The target is a protein from the flowering-plant group Pentapetalae, annotated as a probable nuclear transport protein; the sequence may cover just one domain. The site comprises one face of a helix and two neighboring strands joined by a loop.

Target sequence: MEEQAEMVGRAFVDHYYHLFDTERASLSSLYQPTSMLSFEGQKIFGVDDITSKLNQLPFDQCKHLISTIDSQPSSPTGGIVVFVSGSLQLPGEEHHLRFSQMFHLIPTPQGSFFLQNDIFRLNYG

Starting binder, a 70-residue minibinder: SPPEEIIRAMEEILENAPPDKKGAAKFMKYEVLNGIRMAEEAGLSEEELREALRKIRERVRAFKEKLANQ

Predicted structure:
Amino acid sequence: MEEQAEMVGRAFVDHYYHLFDTERASLSSLYQPTSMLSFEGQKIFGVDDITSKLNQLPFDQCKHLISTIDSQPSSPTGGIVVFVSGSLQLPGEEHHLRFSQMFHLIPTPQGSFFLQNDIFRLNYG
Amino acid sequence: SPPEEIIRAMEEILENAPPDKKGAAKFMKYEVLNGIRMAEEAGLSEEELREALRKIRERVRAFKEKLANQ
């Protein structure tokens, strides 16, 4: 359980940010109609609105640099909470923006995972 | 056995995946492992279990084809 949550969490984080940084439109496959994103305090519901928000962000050609990943099982039924800290590098910028992000992964009946909750914060200081 | 065959197929896909797709393949492997565990724990009839495993095998095949077409 705990080892599985750690392994799944790390693999998910690597996959998520690779898609975000290289194929942002493909992030829609990770959300469901019940999903919720909090982006800097703005609450956005559902896969269509979430992916629209993410694709509109001024993060073209960004690179997420991950510092820490913490994963925990959220329930005995297979949910996983993942907390990420890191920095965001934008083209032409020498200093990086710090960020924190929490993901709550829920298994489908078939064993795949989707993002039920997603909370993103830039950490200004 | 069918679960072991599915796992072996996914591990082969991960081993042969291009570097930029290793992350996606690794995540898919853990999804497959979770799906097999859930099916085995669900108290399904033998027929229902075979159908659940067949669906997982099809997802693995579809994923392999997706990688090959990129």

Every structure and binding outcome here comes from computation, with no experimental measurement behind it. The binder meets the site mainly through its second helix. Each design makes swaps in the template, the best binder so far, and is compared with it.

What does p.Ile56Leu do to the starting binder? The modelled interaction gets much weaker. Ile56, in the binder's third helix, has no steady target contact, yet with leucine the complex cannot be placed reliably. Contacts do not explain this; the shifted branch point may disturb the binder's own packing.

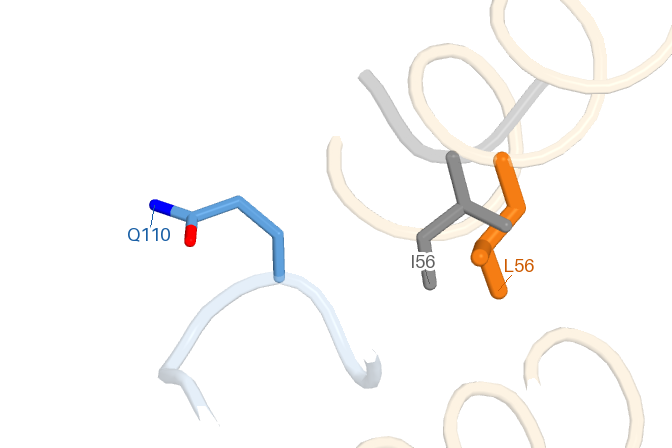
Position 56 with p.Ile56Leu near target Gln110, with the old side chain gray, the new one orange and target residues blue. Here and below, any dashes link polar atoms that lie close in one sampled model; some don't hold up in repeat predictions, and the text doesn't count them.

How does p.Phe27Ala + p.Glu31His fare? It is computed to be highly unfavorable, with no dependable pose. Binder Phe27 lies against target Ala11, Phe12, His15 and Phe113, while Glu31 touches target Ser112 and hydrogen-bonds to the Phe113 backbone. Alanine cannot fill a ring's space and histidine may misplace the bond, so either could be responsible.

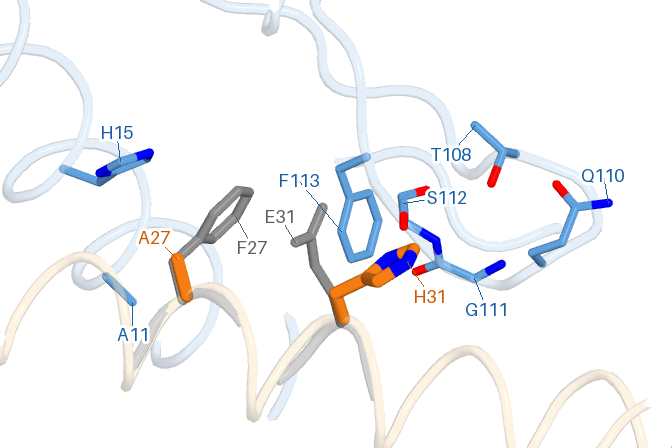
The p.Phe27Ala + p.Glu31His swaps, overlaid on the template's pose near target Ala11, His15, Ser112 and Phe113.

What about p.Glu31Gln? The modelled interaction gets much stronger, and this design becomes the template. Glutamine keeps both the contact with target Ser112 and the bond to the Phe113 backbone. The likely gain is chemical: an amide has the same reach, can donate as well as accept hydrogen bonds, and costs less to bury than a charge.

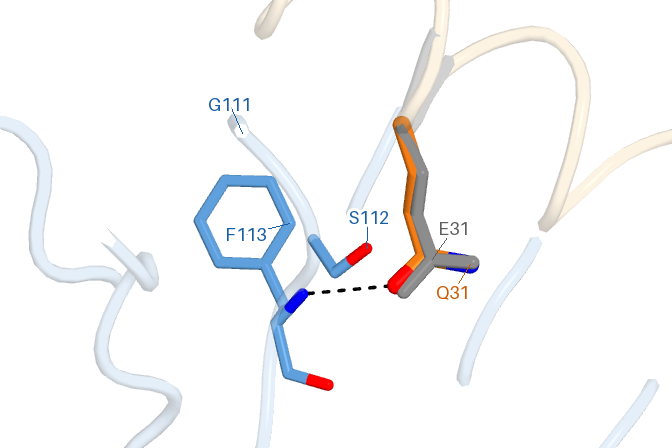
The p.Glu31Gln swap beside target Gly111, Ser112 and Phe113.

What follows from p.Lys26Arg + p.Asn34Leu? A far weaker modelled interaction, of uncertain geometry. Binder Lys26 only grazes target Ala11, but Asn34 hydrogen-bonds to target Gln4 and the Gly111 backbone while resting on Phe113. Leucine's side chain can make neither bond, a plausible cause, although arginine may contribute.

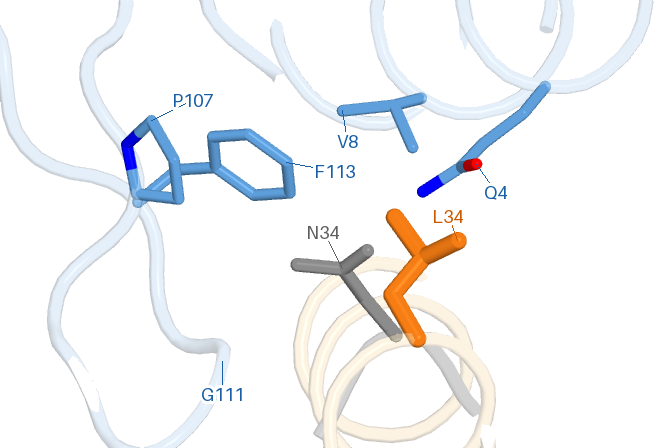
The p.Asn34Leu swap, overlaid on the template's pose near target Gln4, Gly111 and Phe113.

Where does p.Asp20Glu + p.Ala24Phe lead? The pair is computed to be very unfavorable and yields no trustworthy arrangement. In the template, binder Asp20 makes a backbone hydrogen bond with target His18, and Ala24 brushes target His15. A bulky ring may crowd that histidine, or the longer acid may unsettle the start of the binder's second helix.

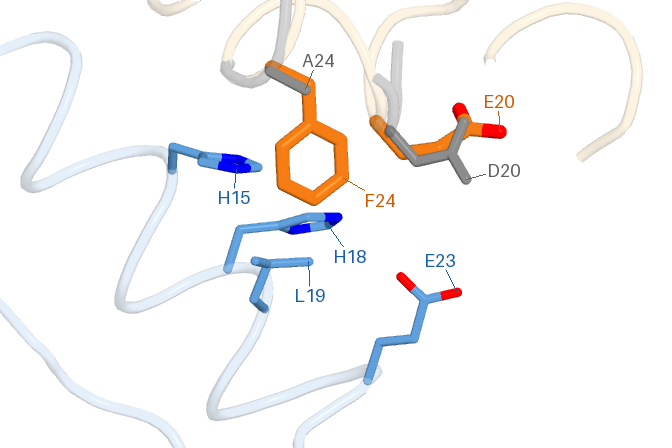
The p.Asp20Glu + p.Ala24Phe swaps, overlaid on the template's pose near target His15, His18 and Leu19.

And p.Ala24Lys alone? The modelled interaction weakens sharply. Alanine's light touch on target His15 gives way to a complex with no settled pose. In this template, a long, charged side chain seems hard to accommodate there.

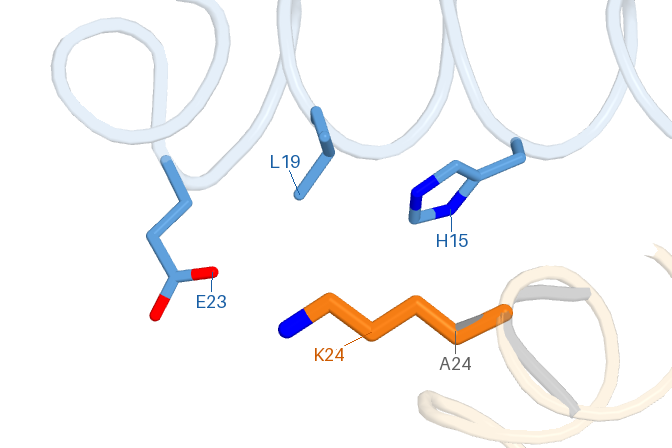
The p.Ala24Lys swap, overlaid on the template's pose near target His15, Leu19 and Glu23.

What comes of p.Gly23Ile + p.Phe27Trp? The modelled interaction is essentially unchanged, so the template stays. Glycine hardly reaches target Ala11 and His15, whereas isoleucine meets Asp14, His15 and His18. Tryptophan keeps phenylalanine's partners and adds target Val8. Binder Met38 also gains target Pro107, but binder Asp20 loses its bond to His18. Added packing may merely offset that loss.

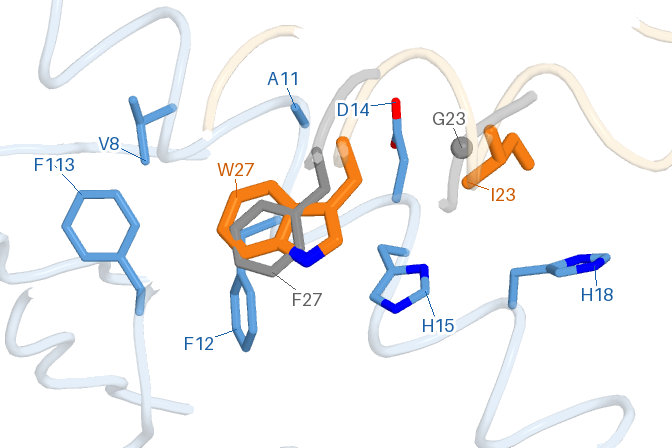
The p.Gly23Ile + p.Phe27Trp swaps among target Val8, Ala11, Phe12, Asp14, His15, His18 and Phe113.

How does p.Phe27Met + p.Arg37Phe compare? It is computed to be much less favorable, and its placement is unreliable. Flexible methionine may fill the hydrophobic patch around target Ala11 and Phe12 less well than a flat ring. Binder Arg37 only skims target Gln4 here, but phenylalanine would offer that amide no hydrogen-bonding partner.

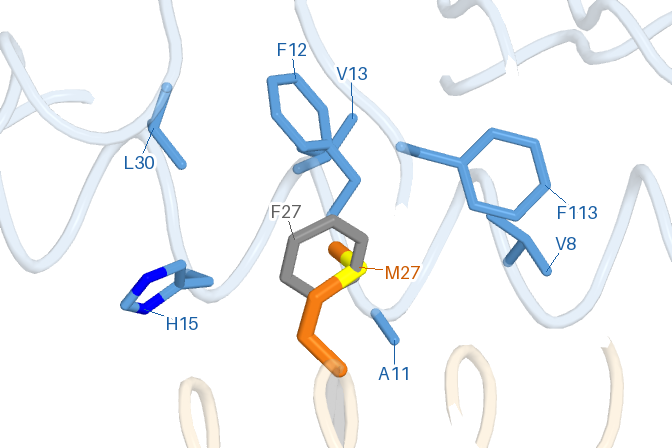
The p.Phe27Met swap, overlaid on the template's pose near target Ala11, Phe12, His15 and Phe113.

What is the effect of p.Gly23Pro + p.Ala24Lys? The modelled interaction gets stronger, and both swaps enter the template. Where glycine and alanine made glancing contact, proline sits against target Asp14, His15 and His18, and lysine against His15. Binder Phe27 loses target Phe113, and binder Tyr30 loses target Ala11. Since Lys24 alone was computed to be very unfavorable, proline makes the difference, perhaps by stiffening the start of the helix and reseating it. Proline without lysine is untested.

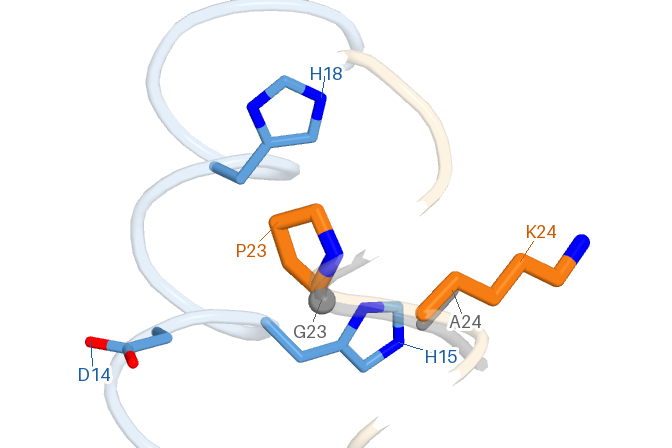
The p.Gly23Pro + p.Ala24Lys swaps beside target Asp14, His15 and His18.

What happens with p.Gly35Ile + p.Met38Phe? The modelled interaction becomes far weaker, leaving the pose in doubt. Binder Gly35 lies just within reach of target Gln110 and Gly111, and Met38 leans on target Pro109. Both replacements add bulk where the target's loop comes close, so crowding is a reasonable guess.

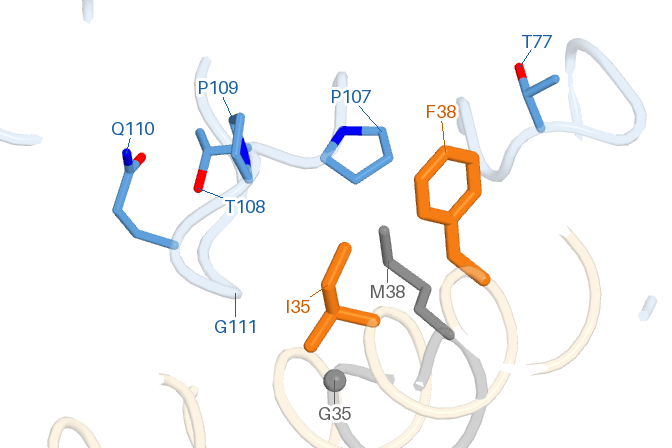
The p.Gly35Ile + p.Met38Phe swaps by the target segment from Pro107 to Gly111.

What does p.Lys29Tyr bring? It is computed to be unfavorable. Neither side chain at this second-helix position holds a target contact, but binder Met38 loses its contact with target Pro109. The effect appears indirect, and its route is unclear.

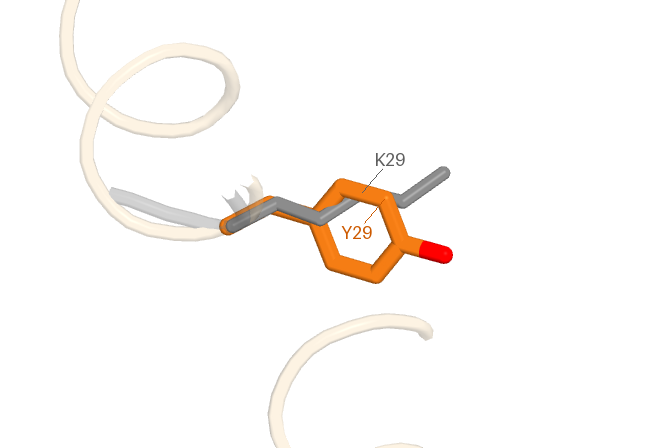
The p.Lys29Tyr swap, with no target residue close enough to draw.

How does the complex respond to p.Phe27Tyr + p.Asn34Asp? Its modelled interaction is greatly weakened, with no credible pose. Tyrosine adds a hydroxyl to the ring lying on target Ala11, Phe12 and His15. Aspartate replaces the amide bonded to target Gln4 and Gly111 with a charged group that cannot donate hydrogen bonds. Either could be costly to bury.

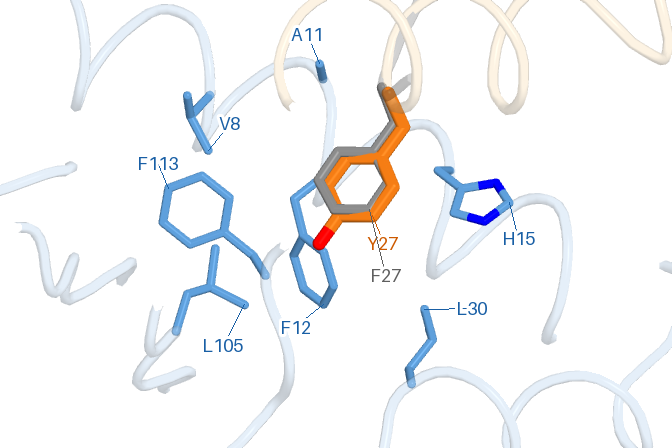
The p.Phe27Tyr swap, overlaid on the template's pose near target Ala11, Phe12 and His15.

What of p.Phe27Ile + p.Arg59Gln? This combination is computed to be strongly unfavorable, and the binder finds no definite position. Branched isoleucine lacks the flat face that Phe27 presents to the target helix. Arg59, in the binder's third helix, lies along target Gln110 and hydrogen-bonds to its backbone; glutamine may be too short to do so.

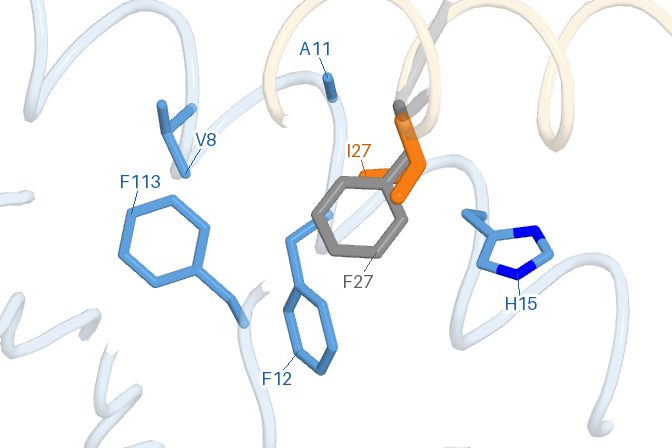
The p.Phe27Ile swap, overlaid on the template's pose near target Ala11, Phe12 and His15.

What does p.Phe27Ser + p.Arg59Met give? A much weaker modelled interaction, again without a reliable structure. Small, polar serine would leave target Ala11 and Phe12 poorly covered, and methionine cannot donate arginine's hydrogen bond to the target Gln110 backbone. The two effects cannot be separated.

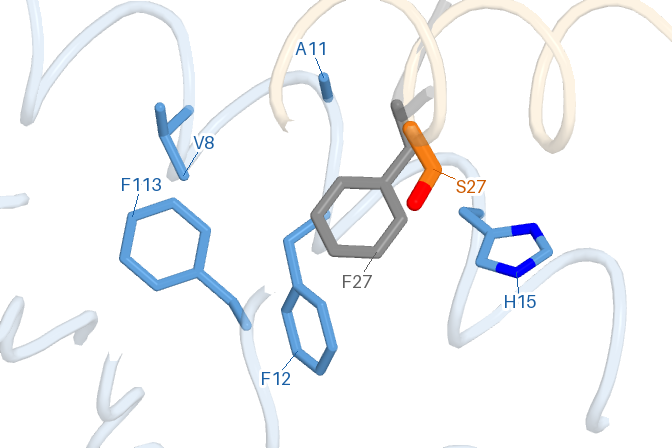
The p.Phe27Ser swap, overlaid on the template's pose near target Ala11, Phe12 and His15.

How does p.Pro23Asn + p.Arg37Lys turn out? The modelled interaction loses a great deal of strength, and its geometry is unresolved. Asparagine gives up the rigid ring set against target Asp14, His15 and His18. Binder Arg37 by now touches and hydrogen-bonds to target Gln4; lysine keeps the charge but may lack the reach and bonding geometry.

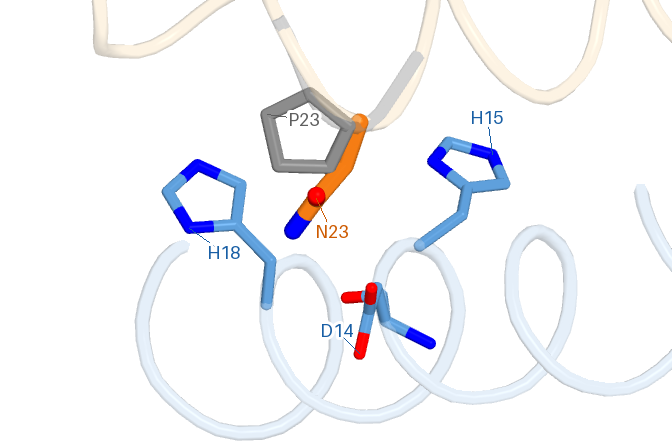
The p.Pro23Asn swap, overlaid on the template's pose near target Asp14, His15 and His18.

What results from p.Arg37Gln + p.Met38His? It is computed to be far less favorable. Glutamine preserves the contact and bond with target Gln4, but histidine loses methionine's hold on target Pro109. Binder Gln31 gains target Phe113, and binder Leu33 gains a backbone bond with Gln4. However, binder Pro23 leaves target Asp14 and His15, and binder Asn34 loses its bond to target Gly111. The helix seems to shift, possibly because histidine suits the nonpolar proline poorly.

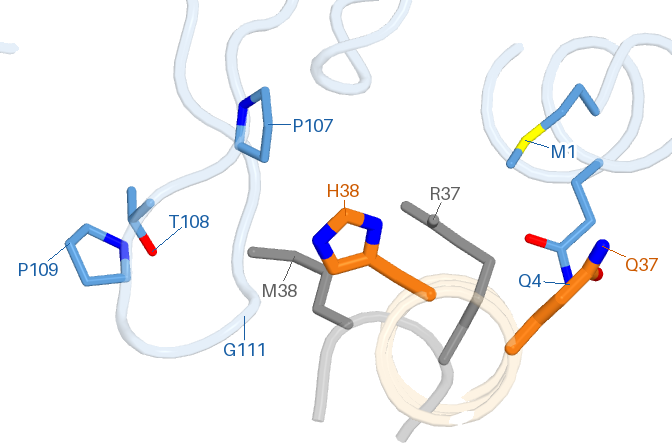
The p.Arg37Gln + p.Met38His swaps near target Gln4, Pro107 and Pro109.

What changes with p.Glu12Asp + p.Met28Glu? The modelled interaction gets stronger, making this the template. Neither position, in the binder's first and second helices respectively, has a steady target contact before or after. Contacts therefore give no explanation; a change in the binder's charge or internal stability is possible, and neither swap can be credited alone.

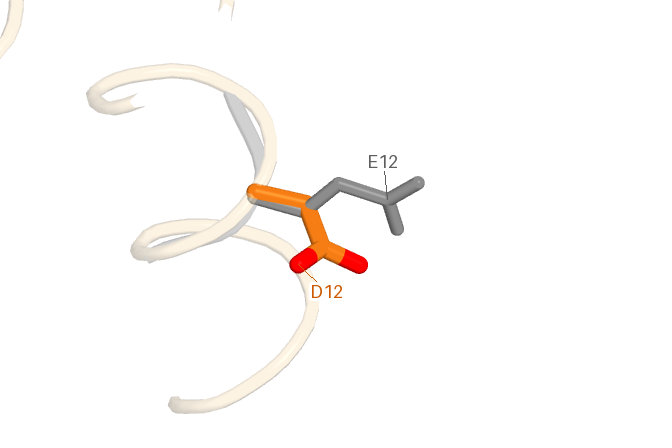
The p.Glu12Asp swap, with no target residue close enough to draw.

Where does p.Tyr30Trp + p.Arg59Phe leave the binder? With a far weaker modelled interaction and no convincing pose. Binder Tyr30 covers target Met7 and Val8, where tryptophan may be too wide. Binder Arg59 now hydrogen-bonds to target Ser112 as well as the Gln110 backbone, and a phenyl ring can replace neither bond.

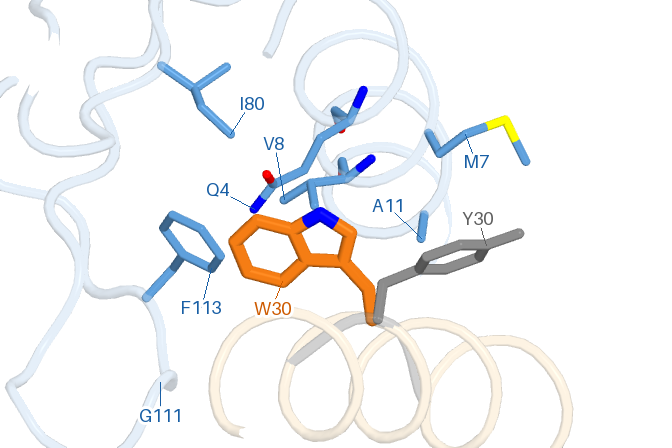
The p.Tyr30Trp swap, overlaid on the template's pose near target Met7, Val8 and Ala11.

What does p.Pro23Leu + p.Lys26Arg do? The pair is computed to be deeply unfavorable, and the pose is uncertain. Leucine removes proline's backbone restraint beside target Asp14, His15 and His18. Binder Lys26 now rests on target Ala11, where arginine's broader tip may fit poorly. Both designs containing Arg26 fare badly, but each carries another swap.

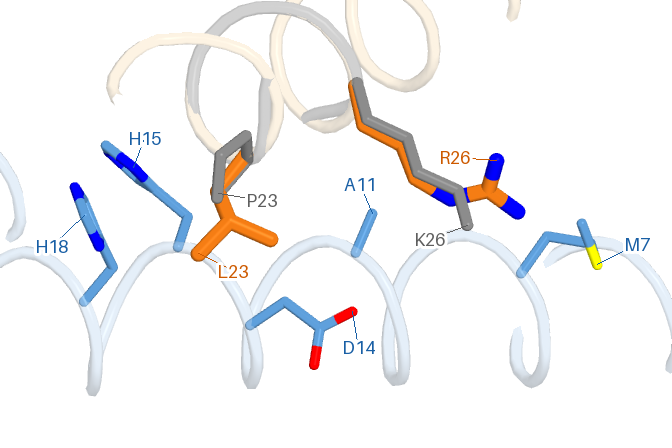
The p.Pro23Leu + p.Lys26Arg swaps, overlaid on the template's pose near target Ala11, Asp14, His15 and His18.

The best design carries p.Glu12Asp + p.Gly23Pro + p.Ala24Lys + p.Met28Glu + p.Glu31Gln. Its modelled interaction is much stronger than the starting binder's, and its interface is predicted with confidence.

Final sequence: SPPEEIIRAMEDILENAPPDKKPKAKFEKYQVLNGIRMAEEAGLSEEELREALRKIRERVRAFKEKLANQ

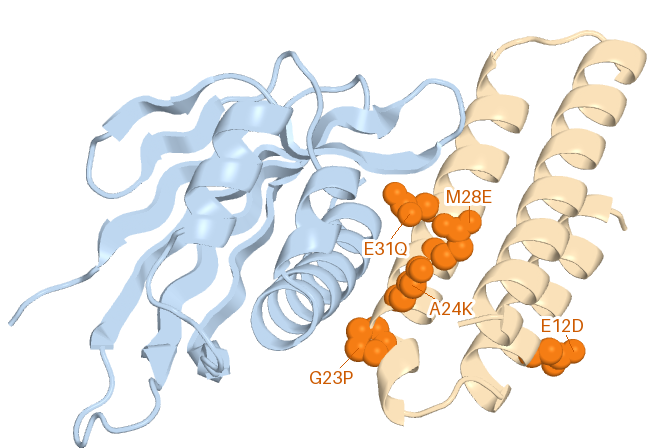
The whole final complex, with the target pale blue, the binder pale orange and side chains that differ from the start as orange spheres.

Along the target's helix, the predictions favor a hydrophobic aromatic ring at binder position 27, against target Ala11, Phe12 and His15: phenylalanine is retained, and tryptophan is tolerated alongside Ile23. Binder Tyr30 covers target Met7 and Val8, and binder Lys26 covers Ala11. Near target Asp14, His15 and His18, they favor compact Pro23 paired with Lys24, with binder Asp20 making a backbone bond to His18.

Toward the strands and loop, they favor hydrogen-bonding groups. The clearest single lesson is a neutral glutamine at binder position 31, facing target Ser112 and the Phe113 backbone. Binder Asn34 bridges target Gln4 and Gly111, binder Arg37 also bonds to Gln4, and binder Arg59 reaches target Gln110 and Ser112. Flexible, nonpolar Met38 suits target Pro109.

The predictions disfavor small, aliphatic or hydroxyl-bearing residues at binder position 27, losing the hydrogen-bond donors at 34 and 59, added bulk at 35 and 38, and Lys24 without Pro23. Most of these warnings rest on paired swaps and remain tentative. Positions away from the interface matter too: the predictions favor keeping Ile56 and Lys29 and adding Asp12 with Glu28.